Mutations in a nanobody modelled against a Ferrimonas acyl-CoA-binding protein

The target was an acyl-CoA-binding protein from Ferrimonas, and the sequence used may represent a single domain of it. The site was a mostly helical surface with adjoining loops, bearing both nonpolar and polar side chains. All structures and binding effects described here were computed, and none was measured.

Target sequence: MDQFEVVMERLQQQFERAVMQMRQLPYQVDSATKLRLYGLHQQARFGNNSRTVPAPWQTIEFSKYGAWQDVKGLSAEQAMRHYIELAEAIGRSQVCH

Starting binder, a nanobody (VHH) of 122 residues: QVQLVETGGGLVQAGGSLRLSCAASGNTFSIDIMGWYRQAPGKQRELVAAITRGGRAVYADSVQGRFTISRDNAKNAVYLQMNSLTPEDTAVYFCNALRILDIASQRVEQYWGQGTQVTVSS

The two are predicted to dock like this:
Amino acid sequence: MDQFEVVMERLQQQFERAVMQMRQLPYQVDSATKLRLYGLHQQARFGNNSRTVPAPWQTIEFSKYGAWQDVKGLSAEQAMRHYIELAEAIGRSQVCH
Amino acid sequence: QVQLVETGGGLVQAGGSLRLSCAASGNTFSIDIMGWYRQAPGKQRELVAAITRGGRAVYADSVQGRFTISRDNAKNAVYLQMNSLTPEDTAVYFCNALRILDIASQRVEQYWGQGTQVTVSS
Repeated sequence: MDQFEVVMERLQQQFERAVMQMRQLPYQVDSATKLRLYGLHQQARFGNNSRTVPAPWQTIEFSKYGAWQDVKGLSAEQAMRHYIELAEAIGRSQVCH
Repeated sequence: QVQLVETGGGLVQAGGSLRLSCAASGNTFSIDIMGWYRQAPGKQRELVAAITRGGRAVYADSVQGRFTISRDNAKNAVYLQMNSLTPEDTAVYFCNALRILDIASQRVEQYWGQGTQVTVSS
């Protein structure tokens, strides 16, 4: 396994651990931050959002759509790194309070 | 408590333009969706436009292409630019702010302004 593959495998493992931490040890975080995590997770896993905008009365689905659109263009690597950074910041904020 | 204050309503001739503004104050939380609704006499309140924190917008079919919603997150403000107005646009326009309380259970909380009258004369 070459150097690039080792780095990407390690990054993938860090990302999966961060995702599990955000689901298994839920913190009291505002919806803006939860939506940012959602958008980054979708971008890392599936790439650019290709879904159509939901109907406006579907307010939460509209917010999720928007959060994924906001990170359009990030590579899977970039989305994973941003997710991990945000997850770590959430952990520090919860402890400091 | 959260207060929404609308400005910019009034009387305008058909074909004219108006710009509505609304600012939220008193909140200690981020507002997820801001929007504009309207209610004409004898009709139910209807969505005109809504916009996410990131600037993604949706419009009622009747205003698509004529109205533009925008948002300034730093000011907690939302705007509605209304062009090519017709008498059918006459209504009280309400500012709306929506906070998502829980994504999984789909709990939300909404806040409403007092409304501003828009009257379009022929």

Residues are numbered sequentially along each chain, without an antibody numbering scheme. In the starting model, the binder's three variable loops, CDR1, CDR2 and CDR3, all reached the target. They met a largely nonpolar patch formed by target Pro56, Thr59, Ile60 and Phe62, and extended to Ser31, Ala32 and Leu35 on one helical segment and to Gly66, Gln69 and Asp70 on another. A script chose the mutations. Each mutant was built from, and compared with, the best design so far, called the template. Mutated residues always belong to the binder.

Mutant 1. Ile103Phe placed an aromatic ring in CDR3, where isoleucine had rested against target Leu35. Relative to the template, its predicted effect was to reduce binding greatly. No reliable pose was obtained, so the ring's contacts could not be assigned and the loss had no clear structural explanation. The starting design remained the template.

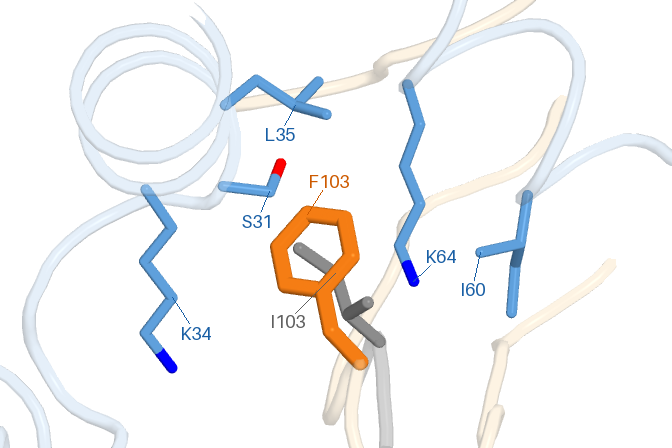
Ile103Phe near target Ser31, Lys34, Leu35 and Ile60, with the old side chain in gray, the new one in orange and target residues in blue. In every panel, a dashed line is a polar contact in that particular model; the description keeps to bonds found in a majority of the models.

Mutant 2. Ile33Phe enlarged a CDR1 residue that lay against target Thr59 and Phe62. Compared with the template, this mutant was predicted to bind far worse, and it was set aside. Its position on the target was uncertain. Phenylalanine kept the nonpolar character of isoleucine, so the likelier problem was a rigid ring too bulky for the space beside Phe62.

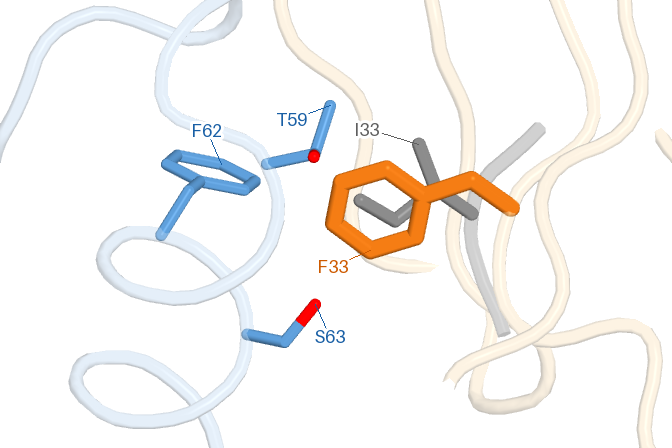
Ile33Phe beside target Thr59, Phe62 and Ser63.

Mutant 3. Ile100Asp introduced a negative charge at a CDR3 position that contacted target Ser31 and Ile60. The mutation was expected to make the nanobody bind the target far worse and was not kept. The complex could not be modelled with confidence. Aspartate probably lost the hydrophobic contact with Ile60, and a carboxylate is costly to remove from water when no compensating partner is available.

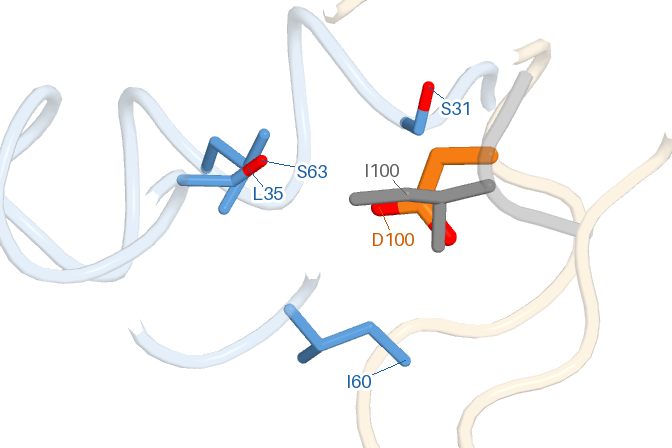
Ile100Asp, overlaid on the template's pose, with target Ser31, Leu35, Ile60 and Ser63.

Mutant 4. Arg53Pro replaced a CDR2 arginine that leaned on target Ala32. When modelled, it appeared to impair binding, and the template was unchanged. No dependable pose emerged. Proline cannot match the reach of arginine and also restricts the backbone, so either a lost contact or a distorted loop could have been responsible.

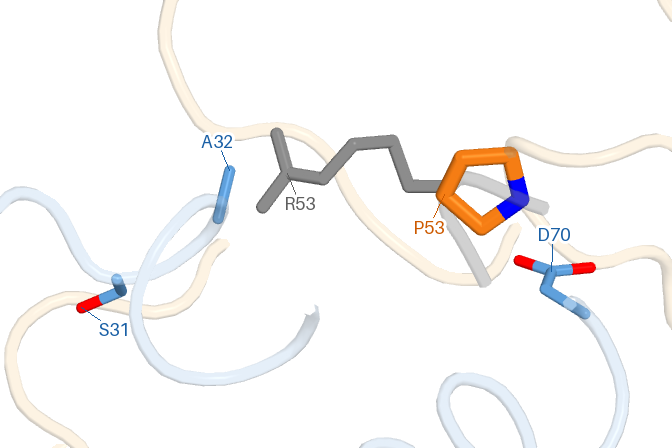
Arg53Pro with target Ser31, Ala32 and Asp70.

Mutant 5. Asp32Tyr in CDR1 was combined with Ile103Ser in CDR3. The aspartate had formed a hydrogen bond with target Ser31, and the isoleucine had touched target Leu35. The predicted effect of the pair was a large reduction in binding, and neither was retained. The mutant had no well-defined placement on the target. It may have suffered from losing the carboxylate, from setting a small polar side chain against leucine, or from both.

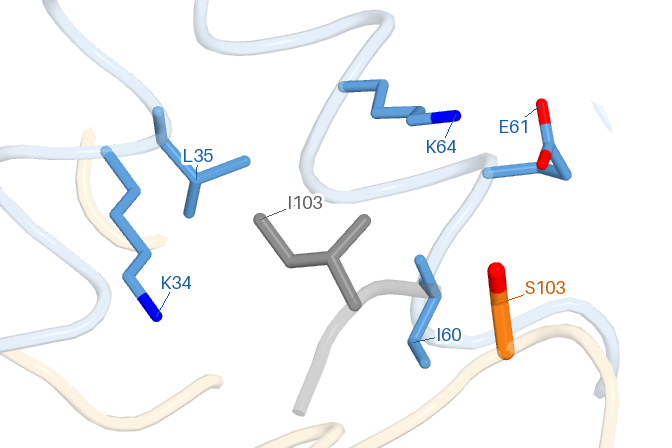
Ile103Ser, overlaid on the template's pose, near target Lys34, Leu35, Ile60 and Lys64.

Mutant 6. Ile103Val removed one carbon from the CDR3 side chain that met target Leu35. Against the template, it was predicted to bind worse and was discarded. Valine no longer reached Leu35 and only grazed target Ile60 and Lys64, although binder Val58 gained a contact with target Val53. Nonpolar character alone therefore seemed insufficient at position 103, which probably also needed the length to reach Leu35.

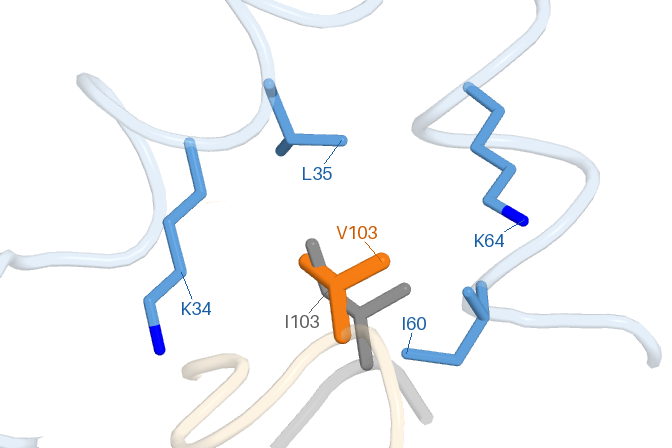
Ile103Val with target Lys34, Leu35, Ile60 and Lys64.

Mutant 7. Asp32Phe and Ile103Arg together replaced the CDR1 hydrogen-bond partner of target Ser31 and the CDR3 contact with target Leu35. These mutations were expected to make binding far worse, and the template stood. No trustworthy pose was found. Phenylalanine cannot form the side-chain hydrogen bond, and arginine would bring positive charge close to target Lys34 and Lys64, but the two possible costs could not be separated.

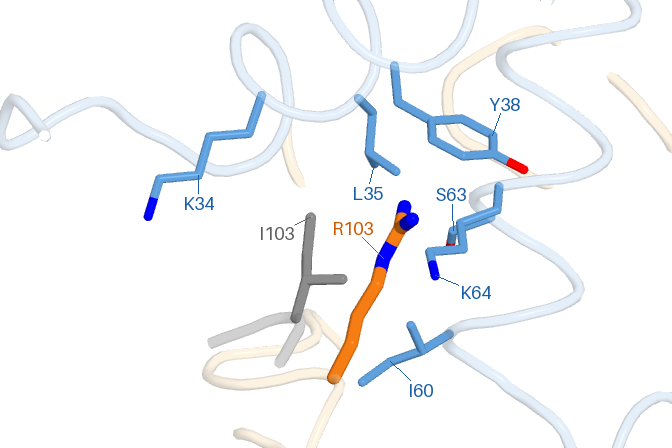
Ile103Arg, overlaid on the template's pose, among target Lys34, Leu35, Tyr38, Ile60 and Lys64.

Mutant 8. Ser30Leu altered a CDR1 serine that made only marginal contact with target Asp30 and Ala32. In the model, it appeared to impair binding severely, and it was dropped. The binding geometry was unresolved, and the serine's slight contacts did not account for so large a change. A bulkier, nonpolar residue may have been poorly suited to this polar edge of the site.

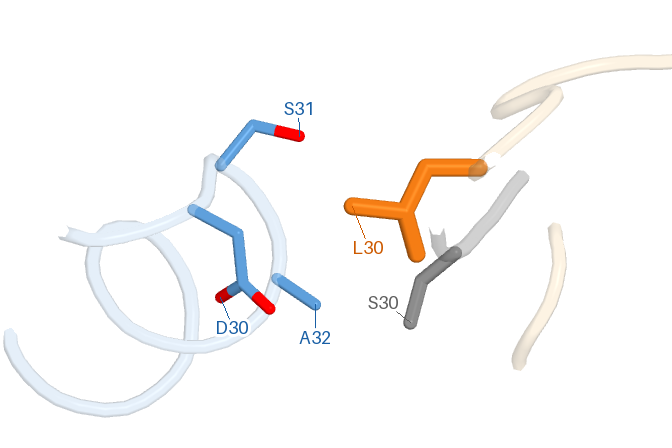
Ser30Leu near target Asp30, Ser31 and Ala32.

Mutant 9. Gly54Arg added a long, positively charged side chain to CDR2, where glycine had just brushed target Asp70. Its predicted effect relative to the template was a large loss of binding, so glycine was kept. Although an acidic partner lay nearby, no reliable pose was obtained. Glycine permits backbone angles that other residues disfavor, and the loop may have depended on that freedom.

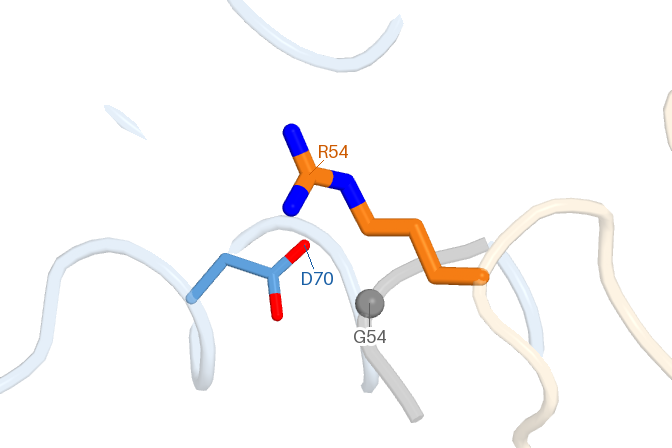
Gly54Arg beside target Asp70.

Mutant 10. Ile33Val shortened the CDR1 side chain that sat against target Thr59 and Phe62. Compared with the template, it was predicted to bind better, and it became the new template. Valine kept both neighbors, while new contacts appeared elsewhere: binder Leu47 with target Trp57, binder Ala50 with target Pro56, and binder Val58 with target Val53. The smaller residue probably let the framework and CDR2 settle closer to this target loop. That reading also agreed with the poor prediction for phenylalanine at position 33.

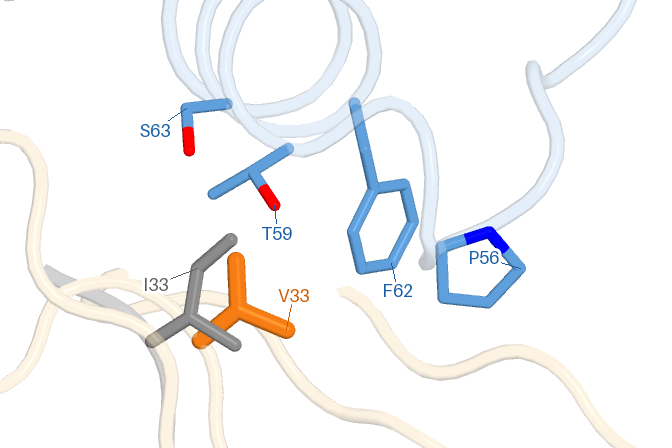
Ile33Val with target Pro56, Thr59, Phe62 and Ser63.

Mutant 11. Thr52Ser and Gly54Glu were made together in CDR2. The threonine had lain against target Phe62, and the glycine had been at the fringe of target Asp70. The pair was expected to make the nanobody bind worse and was not carried forward. Ser52 still met Phe62, and Glu54 contacted target Gly66, Ala67 and Asp70, but binder Arg56 lost its salt bridge to Asp70. Giving position 54 a side chain, here an acid next to another acid, may have disturbed the loop. A cost from trimming Thr52 could not be excluded.

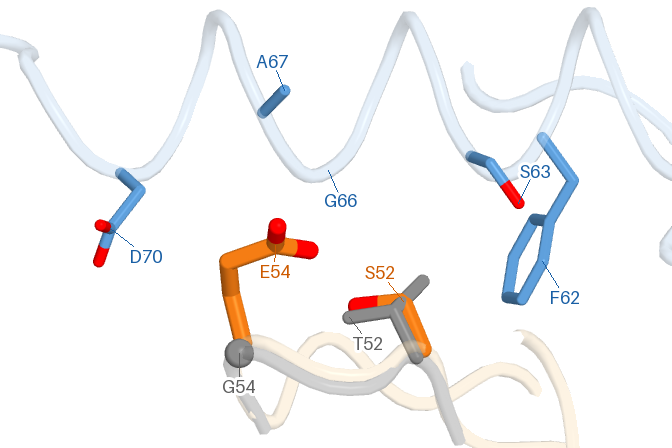
Thr52Ser and Gly54Glu with target Phe62, Gly66, Ala67 and Asp70.

Mutant 12. Asp32Gln in CDR1 was paired with Val58Glu in CDR2. The aspartate had been hydrogen-bonded to target Ser31, and the valine had nestled among target Val53, Pro56 and Phe62. When modelled, the combination appeared to impair binding greatly, and the template was retained. The mutant could not be placed with confidence. A charge in the nonpolar surroundings of position 58 was a plausible cause, although the change at position 32 may also have contributed.

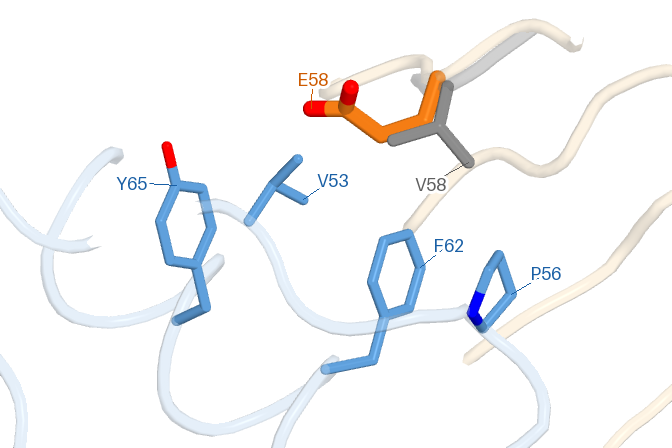
Val58Glu among target Val53, Pro56, Phe62 and Tyr65.

Mutant 13. Asp32Tyr and Ile103Arg replaced the CDR1 partner of target Ser31 and a CDR3 isoleucine that, in this template, touched target Lys34 as well as Leu35. Their predicted effect was to reduce binding sharply, and both were discarded. There was no credible pose to inspect. Repulsion between arginine and Lys34 was conceivable, as was a poor fit of tyrosine beside Ser31. As with mutant 7, neither mutation could be blamed individually.

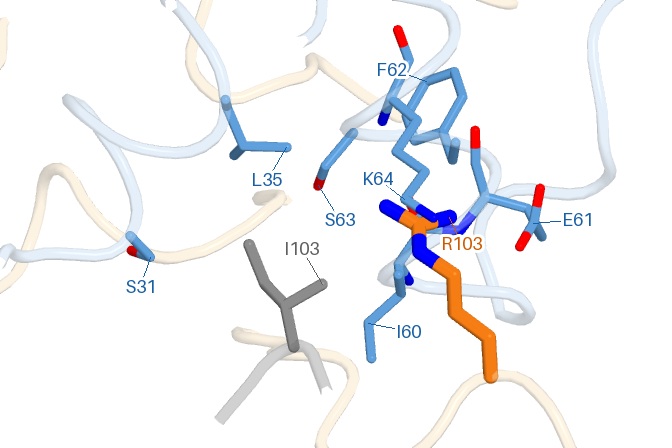
Ile103Arg, overlaid on the template's pose, near target Ser31, Leu35, Ile60 and Lys64.

Mutant 14. Ile51Phe enlarged a CDR2 residue that had only glancing contact with target Phe62. Against the template, it was predicted to bind far worse and was not kept. The pose was uncertain, and direct contacts offered little explanation. This position commonly points into the body of a nanobody, so the ring may have disturbed the support beneath CDR2.

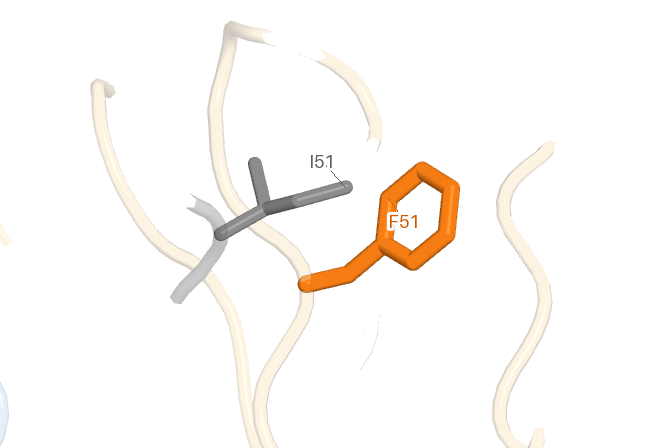
Ile51Phe, with no target residue near enough to be drawn.

Mutant 15. Ile100Met substituted an unbranched side chain for the CDR3 isoleucine, which now contacted target Ser31, Thr59 and Ile60. The mutation was expected to make binding far worse, leaving the template unchanged. No well-supported pose was obtained. Because methionine is also nonpolar, shape probably mattered here as well as polarity. A compact residue branched close to the backbone may have fitted Ile60 better than a long, flexible one.

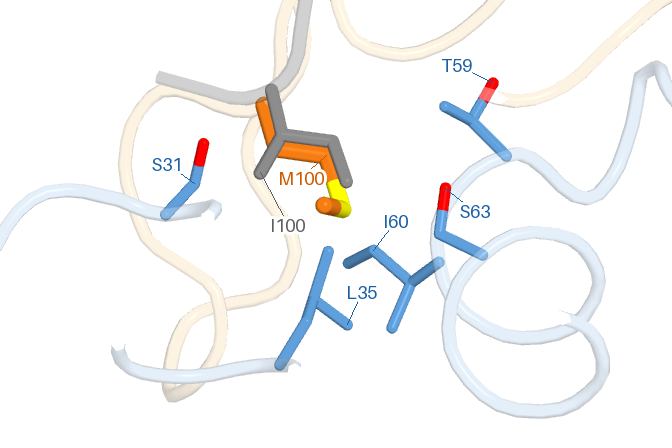
Ile100Met with target Ser31, Leu35, Thr59, Ile60 and Ser63.

Mutant 16. Ile103Phe was introduced into the template carrying Val33, in which the CDR3 isoleucine lay against target Lys34 and Leu35. In the model, it appeared to enhance binding, and this mutant became the template. The ring kept those contacts and also reached target Ser31 and Ile60, while binder Ile100 lost contact with Ser31. Phenylalanine thus seemed to span the two helical segments. The same mutation had been predicted to be very damaging in mutant 1, which differed only in having Ile33. Val33 may have shifted the nanobody enough to accommodate the ring, but without a reliable pose for mutant 1 this remained conjecture.

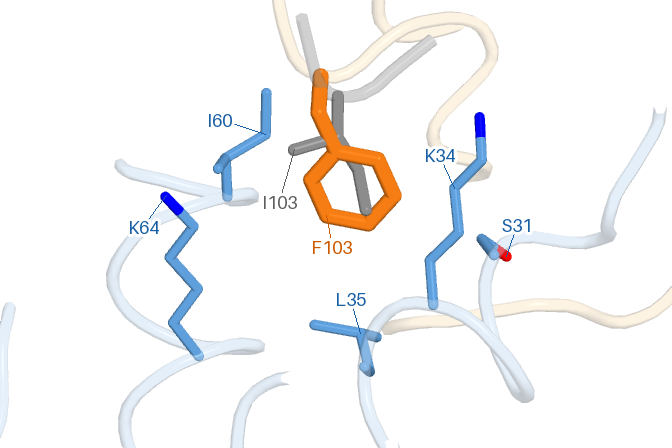
Ile103Phe with target Ser31, Lys34, Leu35, Ile60 and Lys64.

Mutant 17. Gly54Ser placed a small hydroxyl-bearing side chain at the CDR2 position that skirted target Asp70. Relative to the template, its predicted effect was to reduce binding, and it was set aside. Ser54 did form a hydrogen bond with Asp70, so the contacts alone did not explain the decline. With arginine, glutamate (as part of a pair) and serine all faring worse, the simplest inference was that the loop favored glycine for its backbone freedom or lack of bulk.

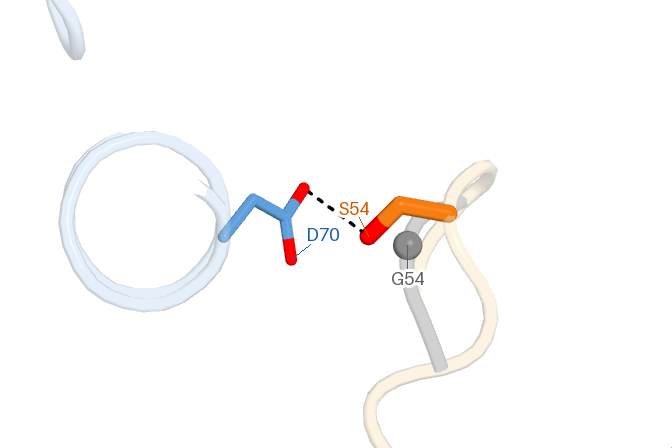
Gly54Ser beside target Asp70.

Mutant 18. Arg56Asn in CDR2 was combined with Leu98Arg in CDR3. Arg56 had lain along target Gly66 and Gln69, with a hydrogen bond to the Gln69 backbone and a salt bridge to Asp70, while Leu98 had touched target Thr59. Compared with the template, the mutant was predicted to bind better, and both mutations were carried forward. Asn56 stayed against Gly66 and Gln69 and formed hydrogen bonds with the Gly66 backbone and with Asp70. Arg98 lay against target Trp57 and Thr59, hydrogen-bonding to the backbone of the former and also to the latter. Asparagine may have compensated for the lost salt bridge, and arginine offered hydrogen-bond donors that leucine lacked. Neither mutation was tested alone, so the gain could be assigned only to the pair.

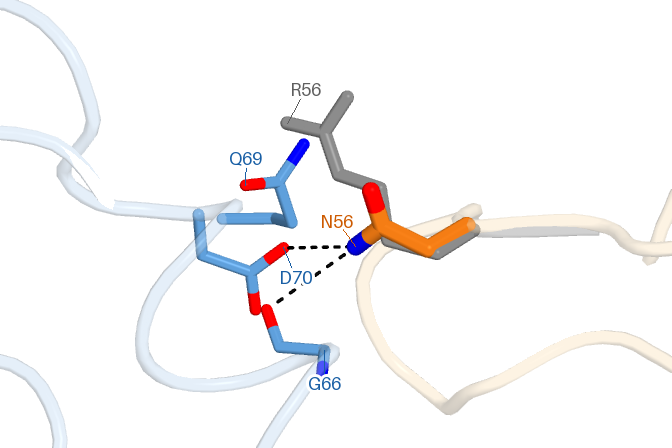
Arg56Asn with target Gly66, Gln69 and Asp70.

Mutant 19. Ile100Val shortened the CDR3 isoleucine, which in this template rested on target Ile60. The mutation was expected to make essentially no difference to binding, and the template was kept. Valine preserved the Ile60 contact, and binder Ser30 gained a hydrogen bond to the backbone of target Ala32. Unlike aspartate and methionine, valine is both nonpolar and branched near the backbone, which probably explained why it was tolerated.

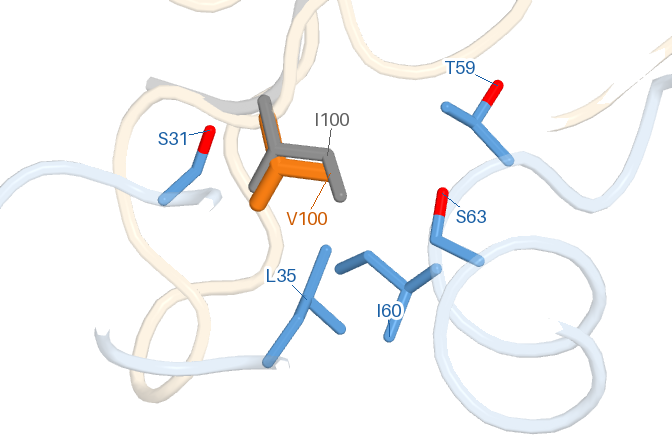
Ile100Val with target Ser31, Leu35, Thr59, Ile60 and Ser63.

The best design overall was mutant 18, which carried Ile33Val, Arg56Asn, Leu98Arg and Ile103Phe. It was predicted to bind far better than the starting nanobody, and its interface was modelled with confidence.

Final binder sequence: QVQLVETGGGLVQAGGSLRLSCAASGNTFSIDVMGWYRQAPGKQRELVAAITRGGNAVYADSVQGRFTISRDNAKNAVYLQMNSLTPEDTAVYFCNARRILDFASQRVEQYWGQGTQVTVSS

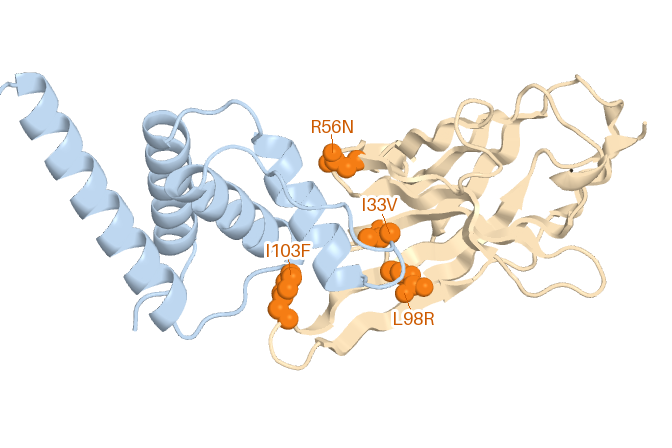
The final complex, with the target in pale blue, the binder in pale orange and the side chains that differ from the start as orange spheres.

Taken together, the predictions favored closely fitted nonpolar side chains at the center of this site. Target Thr59 and Phe62 were best met by a small branched residue, valine, at binder position 33, with binder Leu47, Ala50 and Val58 covering the neighboring surface of target Val53, Pro56 and Trp57. Target Ile60 suited isoleucine or valine at position 100. Position 103 called for a nonpolar side chain long enough to reach target Leu35, and phenylalanine was preferred there only when Val33 was present.

Around that center, the predictions favored hydrogen-bonding residues. Asn56, facing target Gly66 and Asp70, and Arg98, facing target Trp57 and Thr59, were beneficial as a pair. Binder Ser30 and Asp32 both bonded to target Ser31 in the final model, although Asp32 was never mutated alone. The models disfavored added bulk at binder positions 30, 33 and 51, proline at 53, every tested replacement of Gly54, and a charged or long flexible residue at 100. Charges at 58 and 103 were also suspect, though tested only in double mutants. A new hydrogen bond or added contact did not by itself ensure better predicted binding, and a mutation disfavored in one template could be favored in another.